# Mutating a nanobody against ribosomal protein L7ae

The target is 50S ribosomal protein L7ae from a Bacillota bacterium.

Target sequence: MSYLNMLGLAQAAGAVVAGEGAVEAALRKSRVRLLLLASDASSNTTKRFRNLARRFQVPLLVIPASKDELGKCIGKGMRAVVGLTRHEFARLIEQGVQHEERAKTL

Starting nanobody, numbered sequentially along the chain: QVQLVETGGGLVQPGGSLKLSCAASGSISSAIALGWYRQAPGKQRELVATMTSGGDTASEDSVKGRFTISRDNAKNTVYLQMNSLKPEDTAVYYCNAMYLRGGVREYWGQGTQVTVSS

This is the structural model for those sequences.
Amino acid sequence: MSYLNMLGLAQAAGAVVAGEGAVEAALRKSRVRLLLLASDASSNTTKRFRNLARRFQVPLLVIPASKDELGKCIGKGMRAVVGLTRHEFARLIEQGVQHEERAKTL
Amino acid sequence: QVQLVETGGGLVQPGGSLKLSCAASGSISSAIALGWYRQAPGKQRELVATMTSGGDTASEDSVKGRFTISRDNAKNTVYLQMNSLKPEDTAVYYCNAMYLRGGVREYWGQGTQVTVSS
Repeated sequence: MSYLNMLGLAQAAGAVVAGEGAVEAALRKSRVRLLLLASDASSNTTKRFRNLARRFQVPLLVIPASKDELGKCIGKGMRAVVGLTRHEFARLIEQGVQHEERAKTL
Repeated sequence: QVQLVETGGGLVQPGGSLKLSCAASGSISSAIALGWYRQAPGKQRELVATMTSGGDTASEDSVKGRFTISRDNAKNTVYLQMNSLKPEDTAVYYCNAMYLRGGVREYWGQGTQVTVSS
């Protein structure tokens, strides 16, 4: 199962927050375990969330998926940023991203 | 309601192996996530390994390469193969199953003790 399909499962389980405002609010409440940033996020969005991730000490991954792909996998329109709120899904998605990167380099 | 019962714990020497089993009273093929957690005395319960319905797995770095989660859907059983056991693996091990049934429903077993000591 791809990490995007795992994101869809996480969304169904209520473990995803999506969109810049909702993700920032969840960060300020210490609810985010992992941040994901789409590969084509704007420079403003990228800078904003790198700074927030550093401030709140939350790991951030820039994933190969576009904003369109990221939104589609959770049943929504384009999303530049999502946050995982449960550590189980954060670990599964981290490992899924790493697995796909290794498969590309072999 | 799903009941989970862990078995296979016990006393083992460092470097040894154990295989834990978690028998479920309901279907595990419909669970969105299955997992093994552990809790050592005085510590918080921590994730050890997890598996999705599609068979994708993840494990914590401290057990990666040593512990393997697996399942048998026909037997409604989840397994944890533990190799190269260390004293720091000593804990109560819990099985967890997560379902989506109008919301998230989680079920926990009662736990099985694993003790790694000379």

All structures and binding changes here come from computer modelling of the interface, not from measurement.

## Variant 1: Ala58Leu

The starting design cannot be placed reliably on the target, so its Ala58, in CDR2, has no assignable contacts. What does leucine do here?

Prediction: The variant underperforms the start in silico. Its placement is also uncertain, leaving no contacts to explain the result.

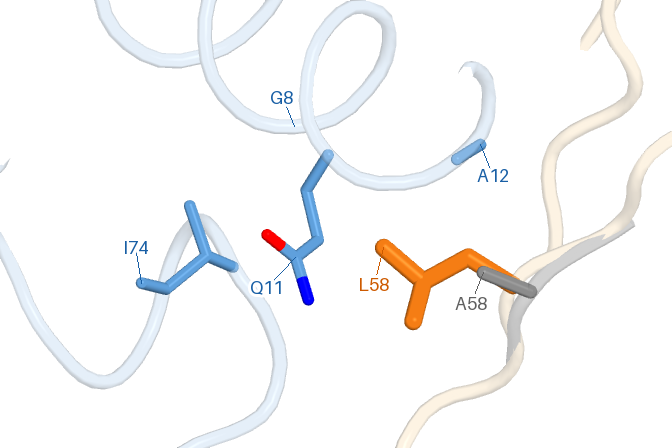
Ala58Leu near target Gln11, Ala12 and Ile74, with the old binder overlaid on the new pose (old side chain gray, new orange, target residues blue). Here and below, any dashes link polar atoms that lie close in one sampled model; some don't hold up in repeat predictions, and the text doesn't count them.

## Variant 2: Asp56Arg

Binder Asp56, also in CDR2, has no established partner. How does reversing its charge affect the starting design?

Prediction: The mutation is predicted to be deleterious. No dependable binding mode emerges, so the cause is unclear.

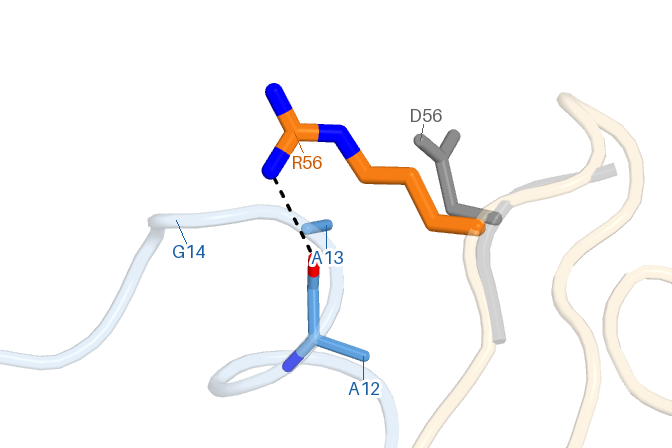
Asp56Arg near target Ala12, Ala13 and Gly14, with the old binder overlaid on the new pose.

## Variant 3: Glu106Lys

The contacts of binder Glu106, in CDR3, are likewise undefined. What follows from lysine in its place?

Prediction: The variant is inferior by the score, again without a trustworthy structure to interpret. The starting design remains the current lead.

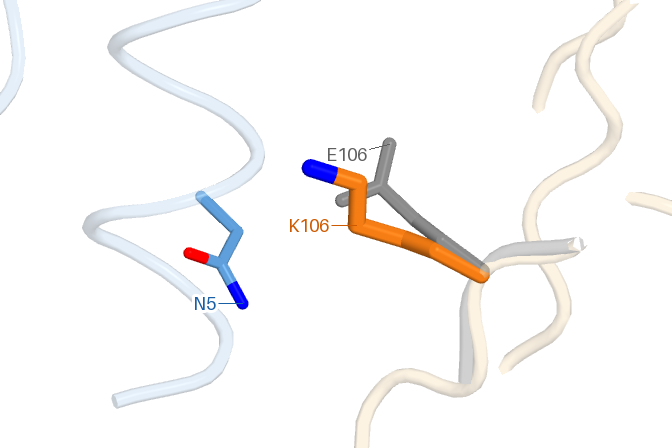
Glu106Lys near target Asn5, with the old binder overlaid on the new pose.

## Variant 4: Gly54Glu + Ser59Thr

Neither Gly54 nor Ser59 in the binder's CDR2 has a defined contact. How do glutamate and threonine fare together?

Prediction: The pair outperforms the start in silico and becomes the current lead. The nanobody now has a credible placement, with Glu54 against target Met1 and Thr59 grazing target Gln95. Giving position 54 a side chain may provide an anchor, but the effects of the two mutations cannot be separated.

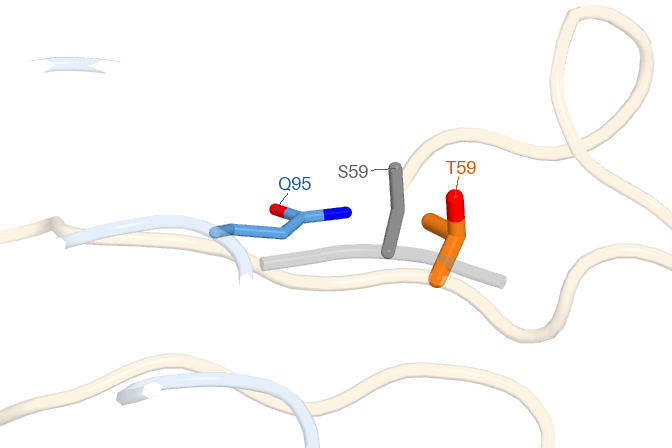
Ser59Thr beside target Gln95.

## Variant 5: Ala33Leu

In the current lead, Ala33 of CDR1 makes no consistent contact with the target. What happens when it becomes leucine?

Prediction: The mutation is predicted to be strongly beneficial and joins Gly54Glu + Ser59Thr in the current lead. Leu33 rests against target Glu88 and Phe89. Binder Glu60 gains packing and a hydrogen bond with target His87, while binder Thr50 loses its packing against target Leu92. Leucine probably fills space that alanine cannot reach, bringing a nonpolar surface to the aromatic ring.

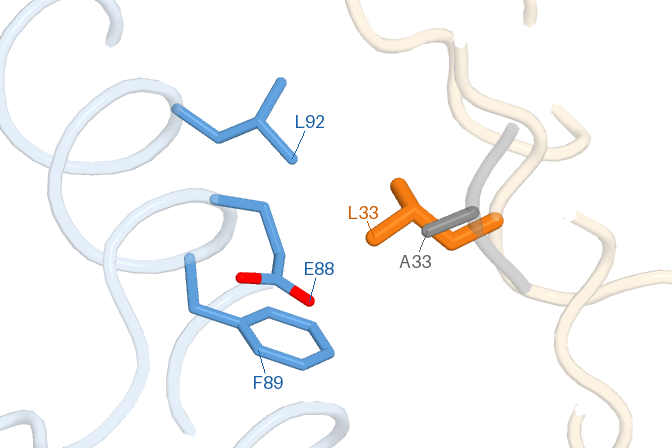
Ala33Leu with target Glu88, Phe89 and Leu92.

## Variant 6: Thr59Tyr + Leu100Ile

Binder Thr59 now hydrogen-bonds through its backbone to target Arg91, and Leu100 in CDR3 lies against target Ala12. What comes of changing both?

Prediction: The pair is predicted to be neutral and is not kept. Tyr59 retains the backbone bond, which needs no particular side chain, and Ile100 touches target Ala12 and Ala13. Binder Thr50 regains target Leu92, while binder Glu60 stops packing against target Arg91. These shifts may be minor or may cancel.

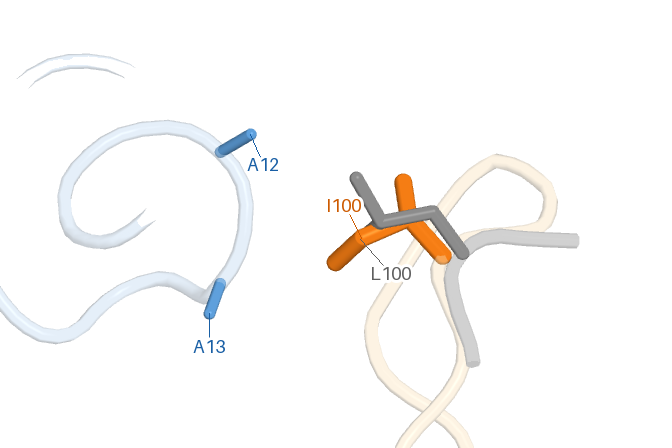
Leu100Ile with target Ala12 and Ala13.

## Variant 7: Glu54Ile

Binder Glu54 touches target Met1 and hydrogen-bonds to its backbone. How does nonpolar isoleucine compare?

Prediction: It underperforms the current lead in silico. Ile54 still touches Met1, but its side chain cannot form the hydrogen bond, which is the likely cost. Binder Glu60 also loses packing against target Arg91, although neutral variant 6 shares that loss.

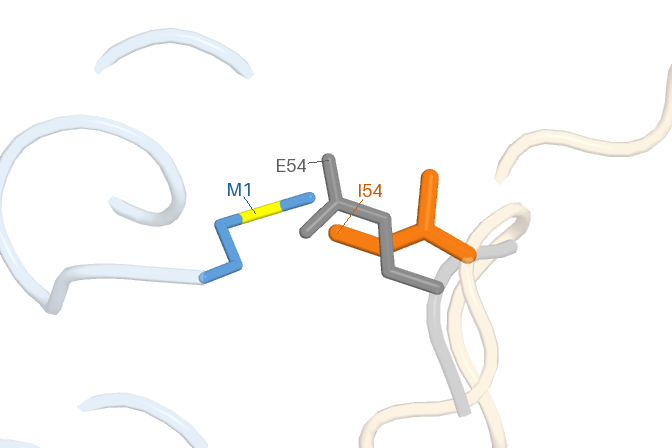
Glu54Ile beside target Met1.

## Variant 8: Ala58His

Binder Ala58 sits against Arg91 and Leu92 on a target helix. What is the effect of histidine?

Prediction: By the score, this variant is inferior. His58 touches the same residues, while target Arg91 loses its hydrogen bond with the binder's Thr59 backbone and its packing with binder Glu60. A rigid, polar ring may be a poor match for leucine and the hydrocarbon stem of arginine.

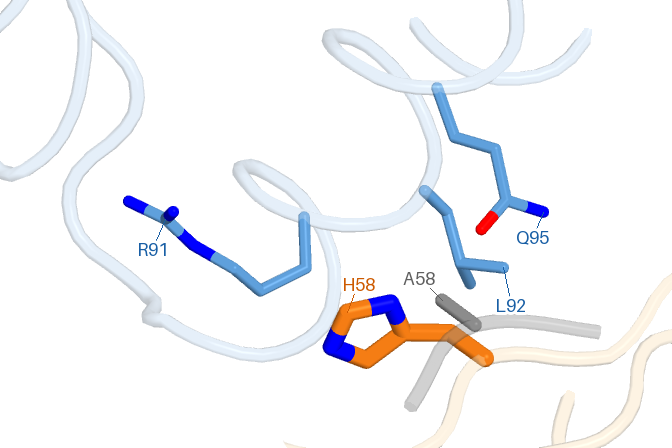
Ala58His with target Arg91, Leu92 and Gln95.

## Variant 9: Asp56Lys

Binder Asp56 hydrogen-bonds to the backbone of target Met1 and contacts both Met1 and Met6. How does lysine fare?

Prediction: The mutation is predicted to be strongly deleterious. Lys56 keeps only the Met6 contact, and binder Glu60 no longer packs against target Arg91. Lysine cannot replace aspartate as a hydrogen-bond acceptor, and its positive charge may be unwelcome near the target's amino terminus.

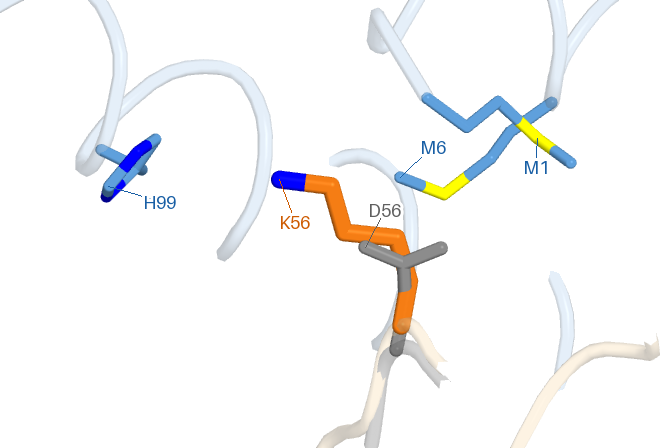
Asp56Lys with target Met1, Met6 and His99.

## Variant 10: Ile32Phe + Thr52Ser

Ile32 in CDR1 only brushes target Leu9 and Ala13, whereas Thr52 in CDR2 packs against target Leu92. What results from enlarging one and trimming the other?

Prediction: The variant underperforms by a wide margin in silico. Phe32 reaches target Leu9 and Phe89, and binder Val104 gains target Ala12, but Ser52 has no stable contact. Binder Asp56 loses its bond to target Met1 and its packing with Met6, and binder Glu60 loses packing with target His87. The disruption around CDR2 seems to outweigh the additions, though either mutation could cause it.

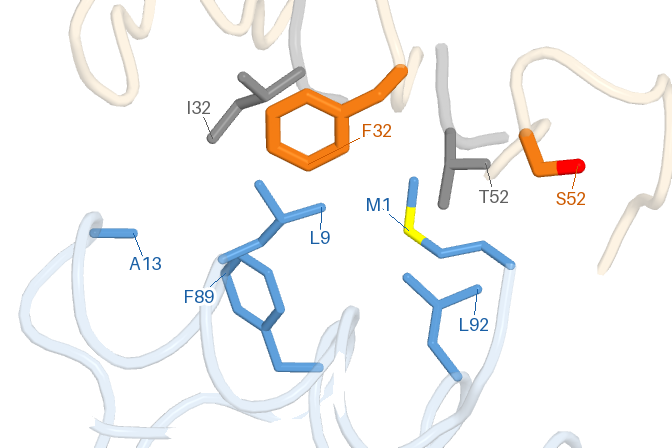
Ile32Phe + Thr52Ser with target Met1, Leu9, Ala13, Phe89 and Leu92.

## Variant 11: Ser53Tyr + Glu106His

Ser53 in CDR2 lightly touches target Met1. Binder Glu106 forms a salt bridge with target Arg86, while lying near the similarly charged target Glu88. What do tyrosine and histidine do?

Prediction: The pair is far inferior by the score, and the nanobody no longer docks reliably. Removing the salt bridge is a plausible cause, but so is the bulk of Tyr53.

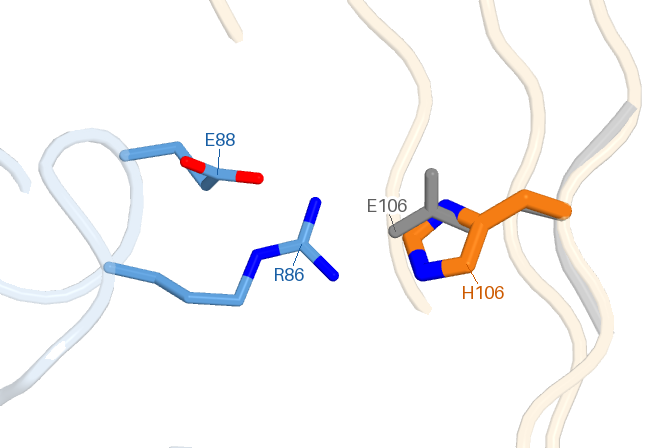
Glu106His near target Arg86 and Glu88, with the variant overlaid on the earlier pose.

## Variant 12: Glu106Arg

Binder Glu106 has both an attractive target neighbor, Arg86, and a repulsive one, Glu88. What if its charge alone is reversed?

Prediction: Arginine is predicted to be severely deleterious, and the binding mode becomes uncertain. This single mutation shows the model's sensitivity to position 106. Pairing with Arg86 probably matters more than relieving repulsion from Glu88.

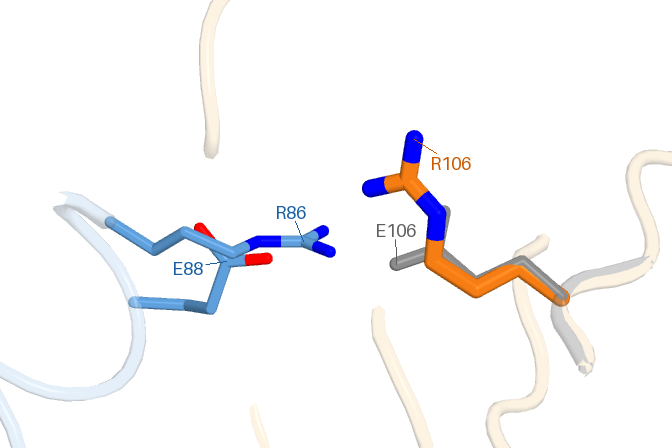
Glu106Arg near target Arg86 and Glu88, with the variant overlaid on the earlier pose.

## Variant 13: Thr52Tyr

Binder Thr52 lies against target Leu92. How does an aromatic side chain perform there?

Prediction: In silico, it greatly underperforms the current lead. No reliable complex remains to inspect, but tyrosine may be too large for the space that threonine occupies.

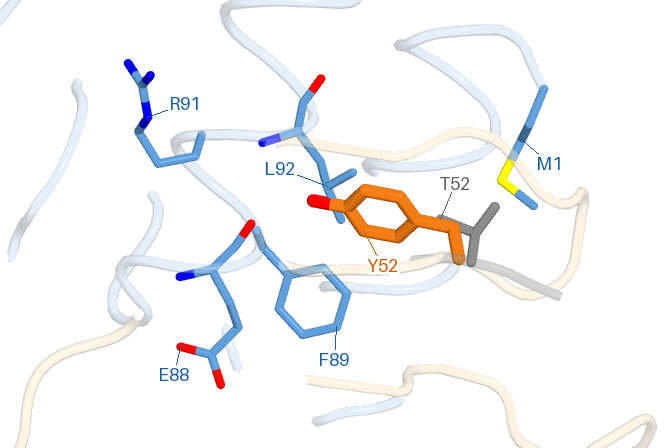
Thr52Tyr near target Phe89, Arg91 and Leu92, with the variant overlaid on the earlier pose.

## Variant 14: Glu54Gly + Glu106Gln

Binder Glu54 bonds to the backbone of target Met1, and binder Glu106 pairs with target Arg86. What happens when the first reverts to glycine and the second becomes an amide?

Prediction: The combination is predicted to be highly deleterious, with no convincing placement. Glycine removes a hydrogen-bonding side chain, and glutamine keeps glutamate's shape without its charge. Either loss, or both, could be responsible.

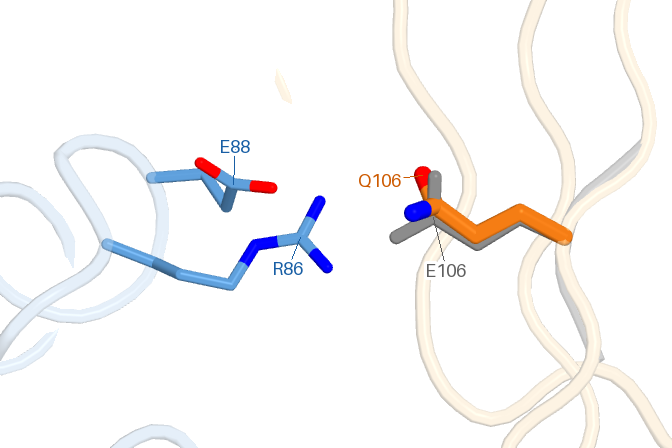
Glu106Gln near target Arg86 and Glu88, with the variant overlaid on the earlier pose.

## Variant 15: Ala58Pro

Binder Ala58 contacts target Arg91 and Leu92. What does proline change?

Prediction: The score marks it as far inferior. Pro58 touches target Leu92 and Gln95, while packing is lost between binder Leu33 and target Phe89, and between binder Glu60 and target His87. Proline restricts the backbone and lacks an amide hydrogen, so it may distort this segment and shift contacts farther away.

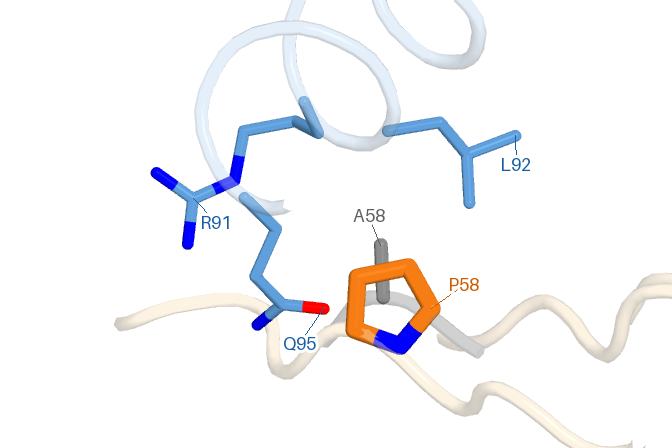
Ala58Pro with target Arg91, Leu92 and Gln95.

## Variant 16: Ile32Tyr + Met98Tyr

Binder Ile32 skims target Leu9 and Ala13, and Met98 in CDR3 rests on target Phe89. How do two tyrosines compare?

Prediction: They underperform heavily in silico, and the nanobody's position becomes unresolved. Rigid rings with polar tips may crowd this nonpolar patch, although neither mutation is tested alone.

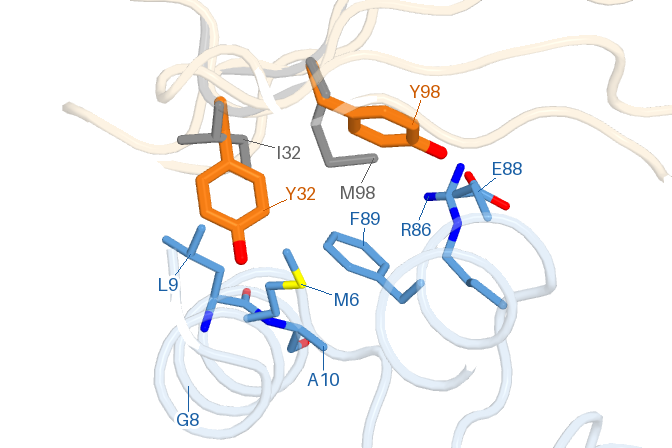
Ile32Tyr + Met98Tyr near target Met6, Leu9 and Phe89, with the variant overlaid on the earlier pose.

## Variant 17: Thr50Ser

Thr50 in CDR2 makes only glancing contact with target Glu88 and Leu92. What does removing its methyl group do?

Prediction: The mutation is predicted to be neutral, and the current lead stands. Ser50 keeps the same light contacts. Binder Glu60 loses both its packing and its salt bridge with target Arg91, suggesting that this pairing contributes little.

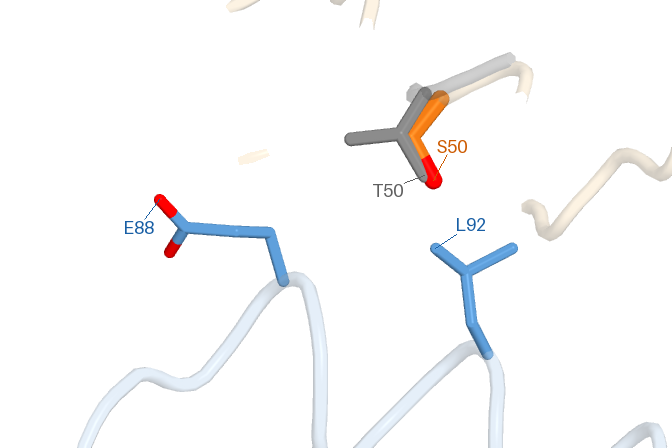
Thr50Ser with target Glu88 and Leu92.

## Variant 18: Ala58Leu

The methyl side chain of binder Ala58 sits by target Arg91 and Leu92. How does leucine fare in the current lead?

Prediction: The variant is superior by the score and becomes the current lead. Leu58 keeps both contacts and adds target Gln95. Binder Thr50 and Thr52 gain packing with target Leu92 and Met6, respectively. In exchange, binder Leu33 and Asp56 lose packing with target Glu88 and Met6, respectively, and binder Thr59 loses its backbone bond to target Arg91.

Leucine probably covers more of the helix without histidine's polarity or proline's backbone constraint. The same mutation underperforms in variant 1, so its value appears to depend on other mutations first establishing the binding mode.

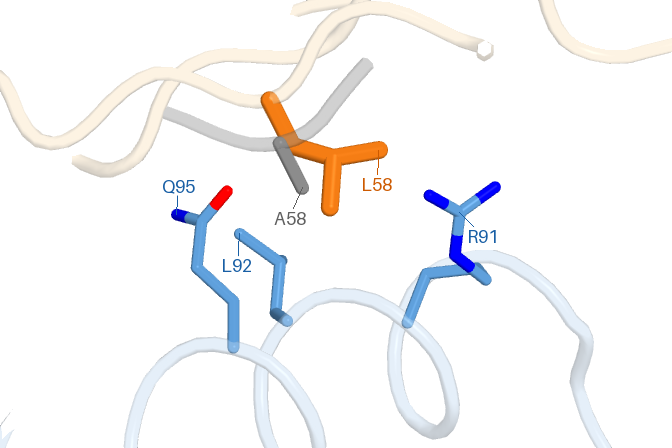
Ala58Leu with target Arg91, Leu92 and Gln95.

## Ala33Leu + Gly54Glu + Ala58Leu + Ser59Thr

Variant 18 is the best design overall. It far outperforms the start in silico, and its interface is predicted with confidence.

Final sequence: QVQLVETGGGLVQPGGSLKLSCAASGSISSAILLGWYRQAPGKQRELVATMTSEGDTLTEDSVKGRFTISRDNAKNTVYLQMNSLKPEDTAVYYCNAMYLRGGVREYWGQGTQVTVSS

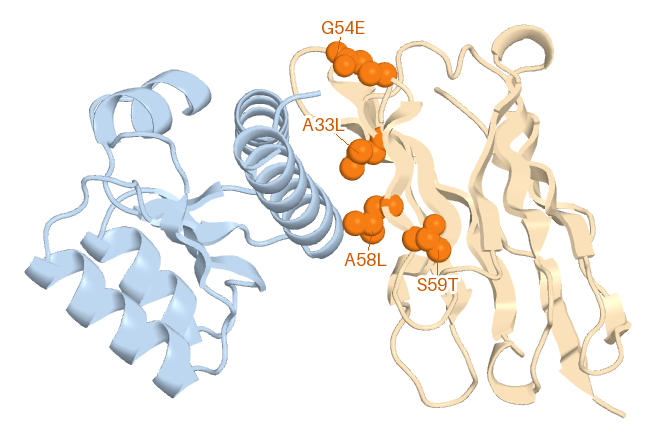
The whole final complex, with the target pale blue, the binder pale orange and the side chains that differ from the start as orange spheres.

## What the predictions favor for this target

The modelled interface centers on the target helix running from His87 through Gln95. The predictions favor leucine at binder position 33, against target Phe89 and Leu92, and, once the binding mode is established, at position 58, against target Arg91, Leu92 and Gln95. Compact Thr52 and flexible Met98 on the binder complete this packing.

Around that core, the predictions favor acidic binder side chains: Glu54 and Asp56 to hydrogen-bond with the backbone of target Met1, and Glu106 to pair with target Arg86. The binder's framework residues Tyr37, Leu47, Glu60 and Asp61 also meet the helix, though no variant mutates them. Binder Leu100 and Val104 cover the target's Ala12 and Ala13 patch.

The model tolerates serine at binder position 50, and tyrosine at 59 together with isoleucine at 100. It disfavors positive charge at 56 or 106, isoleucine at 54, tyrosine at 52, and histidine or proline at 58. Aromatic residues at 32, 53 and 98 also call for caution, although the evidence comes only from paired mutations. Overall, the predictions favor filling gaps along the helix with aliphatic side chains while preserving the acidic contacts at target Met1 and Arg86.